The target was a DUF6262 family protein from Streptomyces.

Target sequence: MNGAKHLTDARHQDSERRRAKVLAALDQLSASGADISVSVVSRAAGVHRSLIYRHPDLHAAITTRAAEPQINTAAGPSASKQSLLVDIANLTDRVRRQDTHIRYLEQRLGETLRAVP

Starting minibinder sequence: SESLLDRADRALSAGDGREASKLALEAAQRILRNNPHGFSADPDISLAMIRDNLKEALAIRDAQ

Predicted starting complex, target first:
Amino acid sequence: MNGAKHLTDARHQDSERRRAKVLAALDQLSASGADISVSVVSRAAGVHRSLIYRHPDLHAAITTRAAEPQINTAAGPSASKQSLLVDIANLTDRVRRQDTHIRYLEQRLGETLRAVP
Amino acid sequence: SESLLDRADRALSAGDGREASKLALEAAQRILRNNPHGFSADPDISLAMIRDNLKEALAIRDAQ
């Protein structure tokens, strides 16, 4: 009766199956010229994003393929937390400016529609 | 129970960039509020997920 060993083996097989799905999805997306990100790869592979972030080899494989030079992609592993916080602050500012502009336009449109009898 | 980032991932799949960015921002605020000393085992993983979610949400919003 090796029920505990059987459950451990099943978890290991599941993890390796999910890992293979991630790598296959990464290859397929790369060949098609699609944008590469952890979110895109995880959706294509049908796995939870946390799997990729918990396995440094998968995360590195994806970020290496995604790291075609853009203006702001040079952060190394030693700066990852500070770089992440800066990136989040900049992205947050962009979202908030877009939301403010959209709200302003929607308010103007609503005032215009109410003024027409 | 489903996390904010799981809900944001579903919003991204539905093409709803405004909802996805809203949920990712709320997740960021909760992490920063609840982890002032960095005792969480995986704060960098959560921050990386938030950053990527915001990038993808903005890409959707920019295409509209």

All structures and binding outcomes here were predicted, and none was checked by experiment.

## Step 1: S13→E

Against the target, the S13→E form was predicted to perform on a par with its parent, the starting design. Serine and glutamate at this helix 1 position both only grazed target R43, so the added negative charge yielded no steady salt bridge. Only an improvement replaced the parent, and this substitution was dropped.

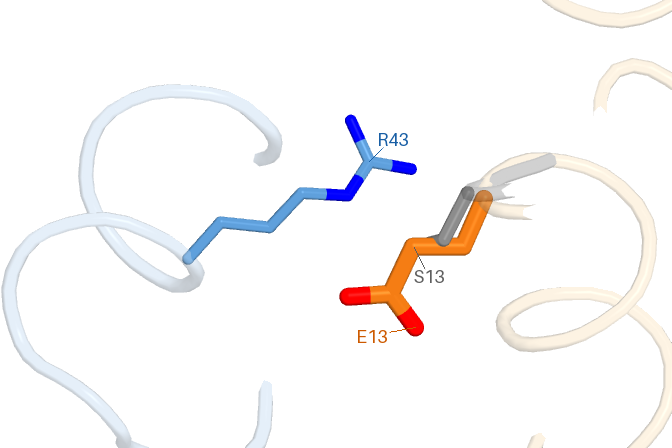
S13→E beside target R43, with the old side chain gray, the new one orange and the target blue. Each close-up shows one of several predicted models, with close polar atoms joined by dashes; the text follows the consensus of the predictions, so the two can differ.

## Step 2: L47→Y and L54→Y

The variant with L47→Y and L54→Y showed a large loss in predicted affinity. In the parent's helix 3, L47 nestled against target L84, L85 and I88, and L54 against target L91. The variant could not be placed reliably. Tyrosine may have been too bulky or polar for this aliphatic surface, though neither substitution was tested alone.

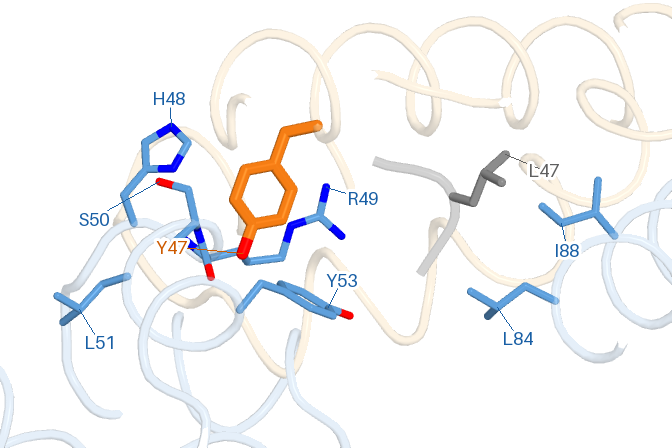
L47→Y laid onto the parent's pose, with target residues including Y53, L84 and I88.

## Step 3: S13→Q and S21→I

With S13→Q and S21→I, the modelled grip on the target was far looser than before. Binder S13 had brushed target R43, and S21 in helix 2 had rested on target V95; now no dependable binding mode emerged. Since position 13 had tolerated glutamate, crowding by the branched isoleucine seemed the likelier cause, but remained unproven.

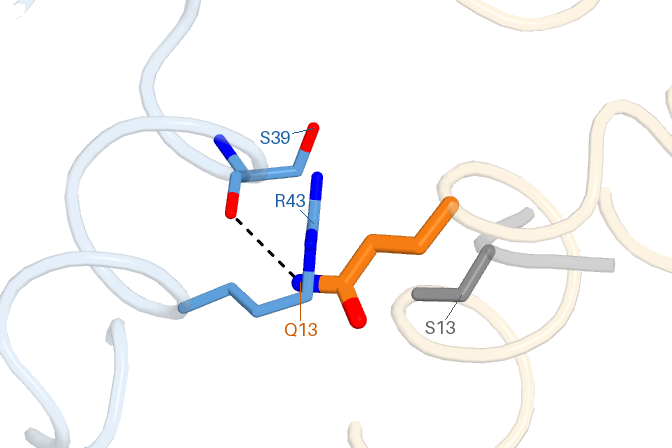
S13→Q with target S39 and R43.

## Step 4: A48→M and R51→A

Computed against the parent, A48→M with R51→A came out flat for binding. Methionine kept alanine's contacts with target Y53 and L84 and also reached H59. Shortening binder R51 removed its salt bridge to target D87 and its packing on L84 and D87, leaving only I88. A gain and a loss may have cancelled.

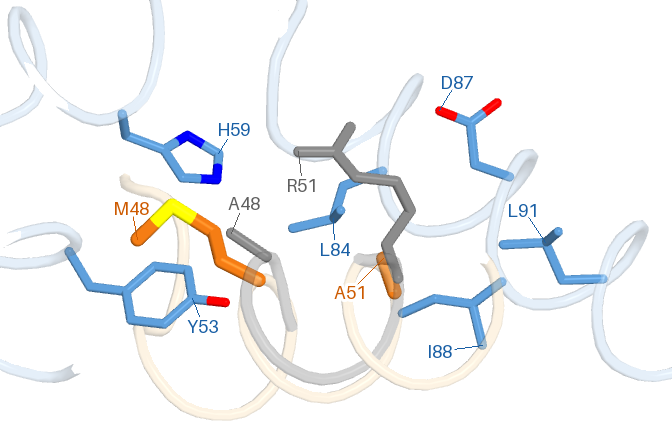
A48→M and R51→A among target Y53, H59, L84, D87 and I88.

## Step 5: L58→V

L58→V was predicted to leave the binder about as potent as the parent. Leucine had covered target L91, R94 and V95, whereas valine packed only on R94 and made a backbone hydrogen bond to Q98. Binder R61 lost its hydrogen bond to target Q98, but new contacts from binder M49 to target S50 and binder N53 to target R49 perhaps compensated.

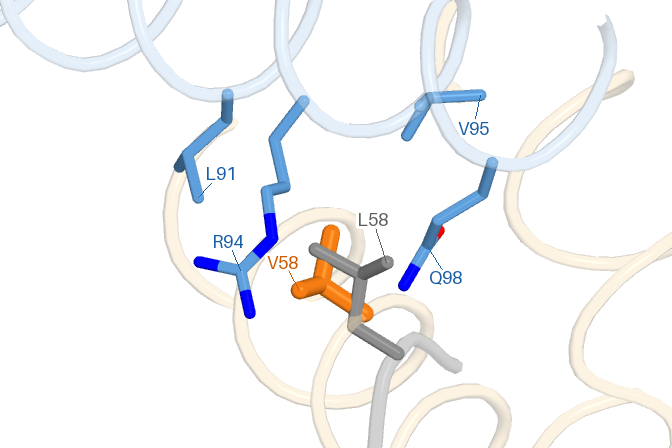
L58→V with target L91, R94, V95 and Q98.

## Step 6: R61→T

The R61→T form performed far worse than the parent in the prediction. Arginine had packed against and hydrogen-bonded to target Q98 while forming a salt bridge with D99. With threonine, the binder's placement became uncertain, plausibly because a short, neutral side chain supplied neither the reach nor the charge.

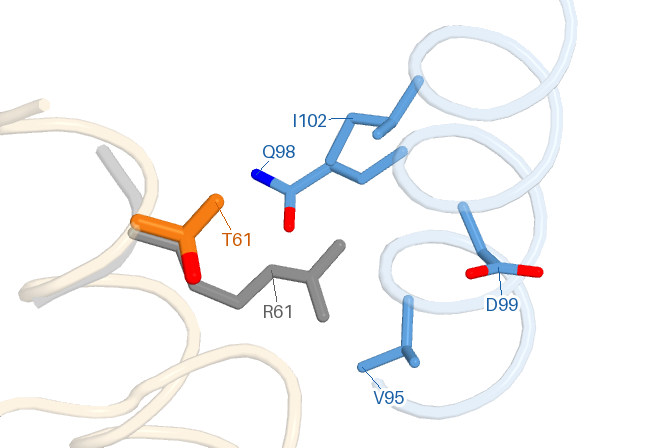
R61→T with target V95, Q98, D99 and I102.

## Step 7: D44→M

Variant D44→M showed essentially no change in predicted affinity. Methionine retained aspartate's packing on target K81 and added L84, while binder M49 gained target S50. However, binder L47 lost target L85 and binder I50 lost target I88, so the packing seemed merely redistributed.

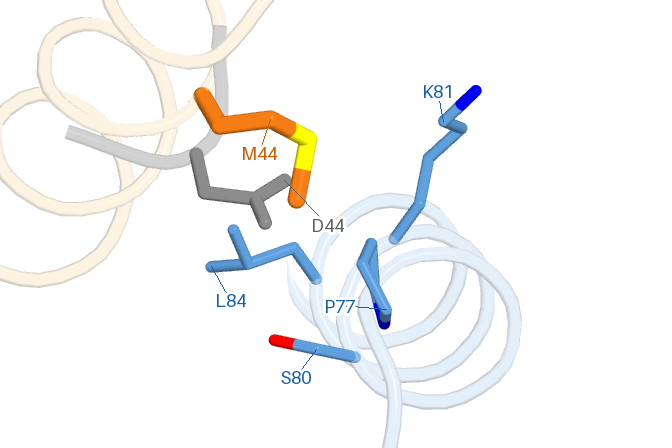
D44→M with target P77, S80, K81 and L84.

## Step 8: D62→G

The D62→G variant's modelled grip was about as tight as before. Aspartate had formed a salt bridge with target R94 and a hydrogen bond with Q98, and glycine kept neither. Such bonds near a chain end compete with water, which may explain why they were expendable.

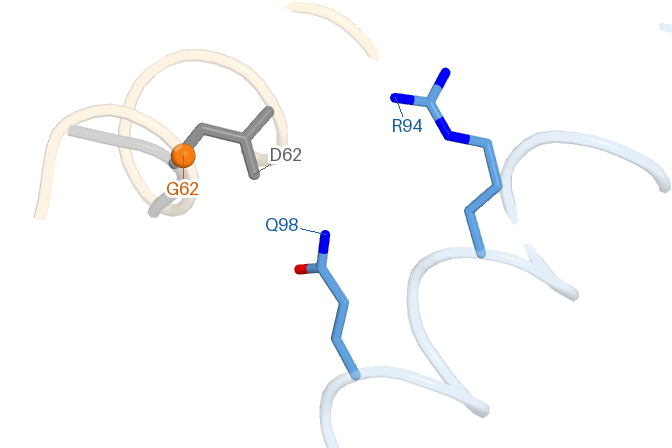
D62→G with target R94 and Q98.

## Step 9: A48→M

Computed on its own, A48→M was positive for binding, and this variant became the parent. Methionine touched target Y53 and L84, as alanine had, but its longer side chain probably filled the space better. The gain came even though binder R51 lost its salt bridge to target D87. It also suggested that R51→A had masked a benefit in step 4.

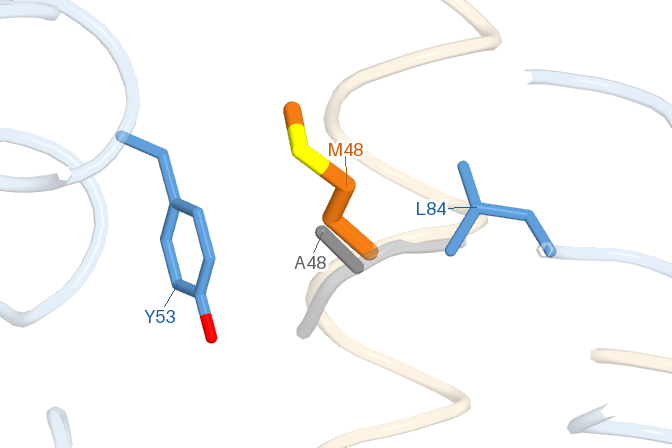
A48→M with target Y53 and L84.

## Step 10: L25→H

L25→H was predicted to make the binder less potent than its new parent. Leucine in helix 2 had lain against target T92 and V95. Histidine kept only T92, although binder L54 gained target I88. A polar ring was probably a poor partner for the valine's methyl groups.

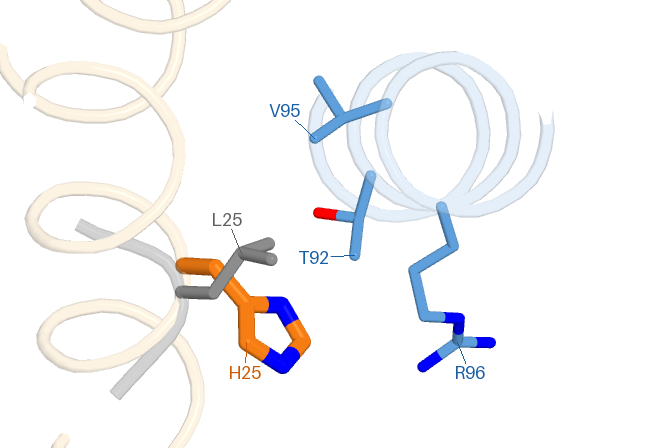
L25→H with target T92, V95 and R96.

## Step 11: M48→Q

The M48→Q form was predicted to perform on a par with the parent, so methionine stayed. Glutamine likewise packed on target Y53 and L84, and the salt bridge from binder R51 to target D87 returned. Length may therefore have mattered more here than a wholly nonpolar side chain.

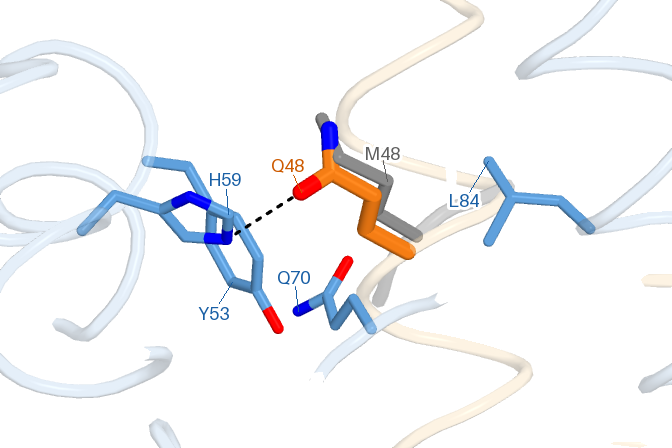
M48→Q with target Y53, H59, Q70 and L84.

## Step 12: L12→A

Variant L12→A showed a gain in predicted affinity and became the parent, carrying M48 with it. Neither leucine nor alanine at this position made lasting contact with the target. Nearby, binder D9 switched its salt bridge from target R49 to R43, its partner in the starting design. Helix 1 may have settled differently, but direct contacts did not explain the gain.

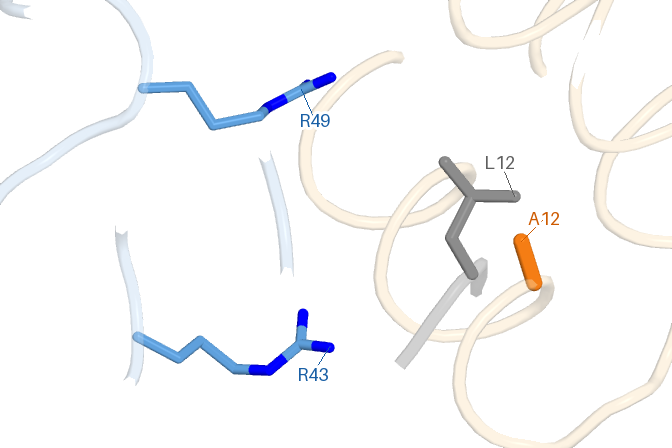
L12→A with target R43 and R49.

## Step 13: D52→N

The D52→N variant's modelled grip was looser than the parent's. Aspartate had hydrogen-bonded to target Y53, whereas asparagine bonded to target Q28 in a shifted pose. Binder D9 left target R43 for target R17, R18 and K21, and binder D6 and I45 lost their links to target H48 and Y53, respectively. The carboxylate, a stronger hydrogen-bond acceptor than the amide, apparently helped hold the binder in position.

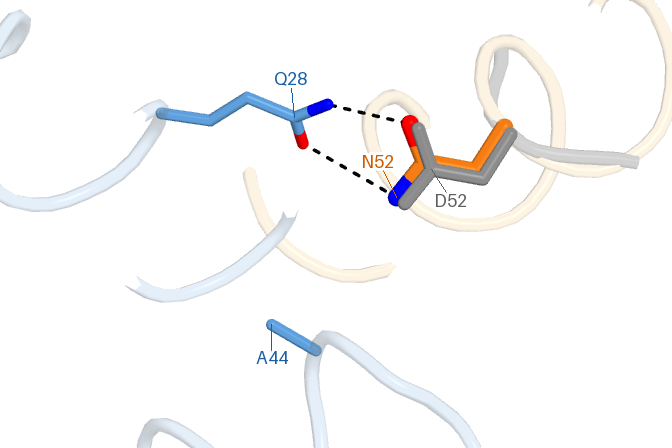
D52→N with target Q28 and A44, the parent binder laid onto the variant's pose.

## Step 14: R51→V

Computed against the parent, R51→V was negative for binding. Arginine had packed on target L84 and D87, while valine touched D87 and I88. Binder M49 also lost target R49. Like alanine earlier, valine seemed too short to reach target L84.

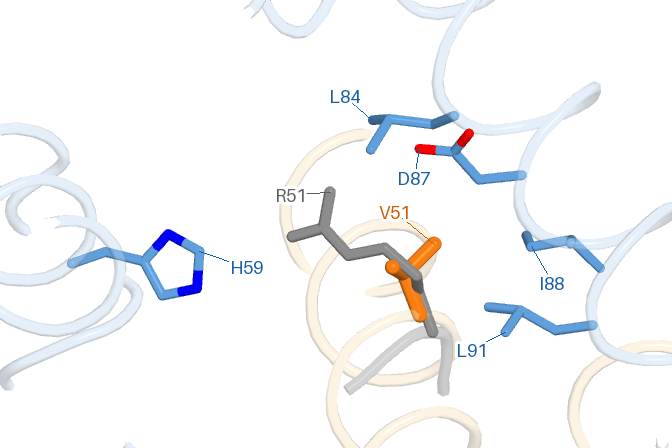
R51→V among target H59, L84, D87, I88 and L91.

## Step 15: K55→E and L58→A

Together, K55→E and L58→A were predicted to render the binder far less potent, and no trustworthy complex emerged. Both original side chains had leaned on target L91, with binder L58 also covering target R94 and V95. Valine had sufficed at position 58, so the cause could have been the further trimming, the charge reversal at 55, or both.

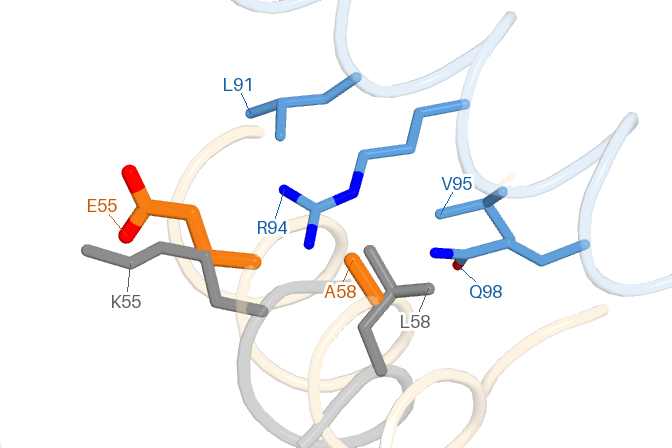
K55→E and L58→A with target L91, R94, V95 and Q98.

## Step 16: A28→N and R51→N

The form carrying A28→N and R51→N performed far worse than the parent in the prediction. Binder A28 had skimmed target I88 and T92, and N28 skimmed only I88. Position 51 went from packing on target L84 and D87 to faint contact with those residues, I88 and L91. Binder M49 again lost target R49, while binder E56 gained a hydrogen bond to target S39. Poorer packing at 51 probably contributed, but its share could not be separated from that of N28.

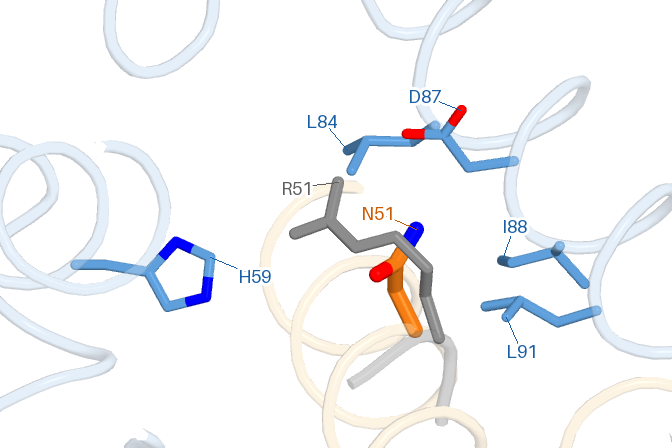
R51→N among target H59, L84, D87, I88 and L91.

## Step 17: A41→E and I50→L

The variant with A41→E and I50→L showed a gain in predicted affinity, and both substitutions were kept. Binder position 41, in a loop, had no stable target contact before or after, and leucine at 50 packed on target I88 as isoleucine had. A better leucine fit or a useful surface charge was possible, but the contacts did not reveal which substitution helped.

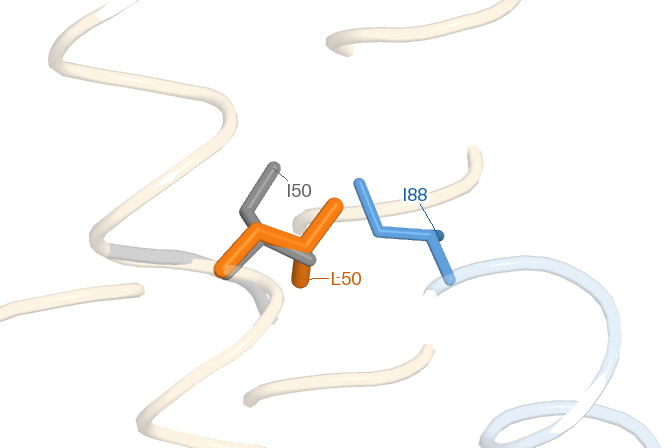
I50→L with target I88.

## The resulting design

The best design combined L12→A, A41→E, A48→M and I50→L. It ranked far above the start in predicted binding, with a confidently modelled interface.

Final sequence: SESLLDRADRAASAGDGREASKLALEAAQRILRNNPHGFSEDPDISLMMLRDNLKEALAIRDAQ

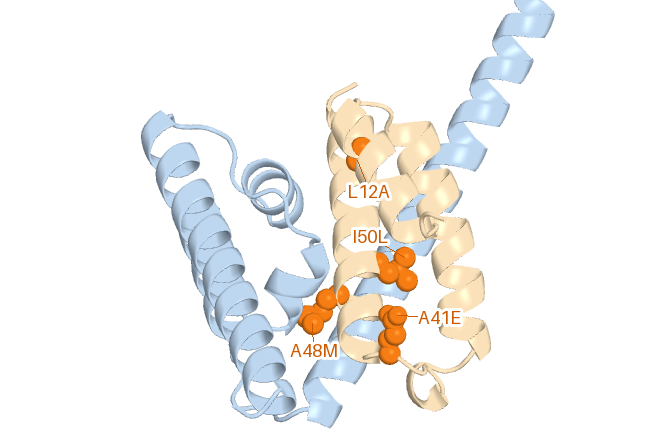
The whole final complex, with the target pale blue, the binder pale orange and the side chains that differ from the start as orange spheres.

## What the predictions favored

The predictions favored a largely nonpolar face on binder helix 3. L47, L50, L54 and L58 covered the target helix from L84 to V95, while I45, M48 and M49 gathered around target Y53. Position 48 suited a long, flexible side chain, either methionine or glutamine. Arginine was preferred at 51, apparently more for its reach than its salt bridge. On helix 2, leucine at 25 and the small serine at 21 met target V95.

The best-supported polar anchors were binder D52, bonded to target Y53, and binder R61, paired with target Q98 and D99. Acidic binder D6 and D9 also engaged target R49 and R43, and binder R18 met target E106, though these positions were never varied. Binder positions 13, 44 and 62 each tolerated a substitution, and alanine was favored over leucine at 12.

The predictions argued against neutralizing binder D52, shortening R51 or R61, or placing histidine at 25. They also disfavored four pairs whose members were not tested singly: tyrosines at 47 and 54, Q13 with I21, E55 with A58, and asparagines at 28 and 51.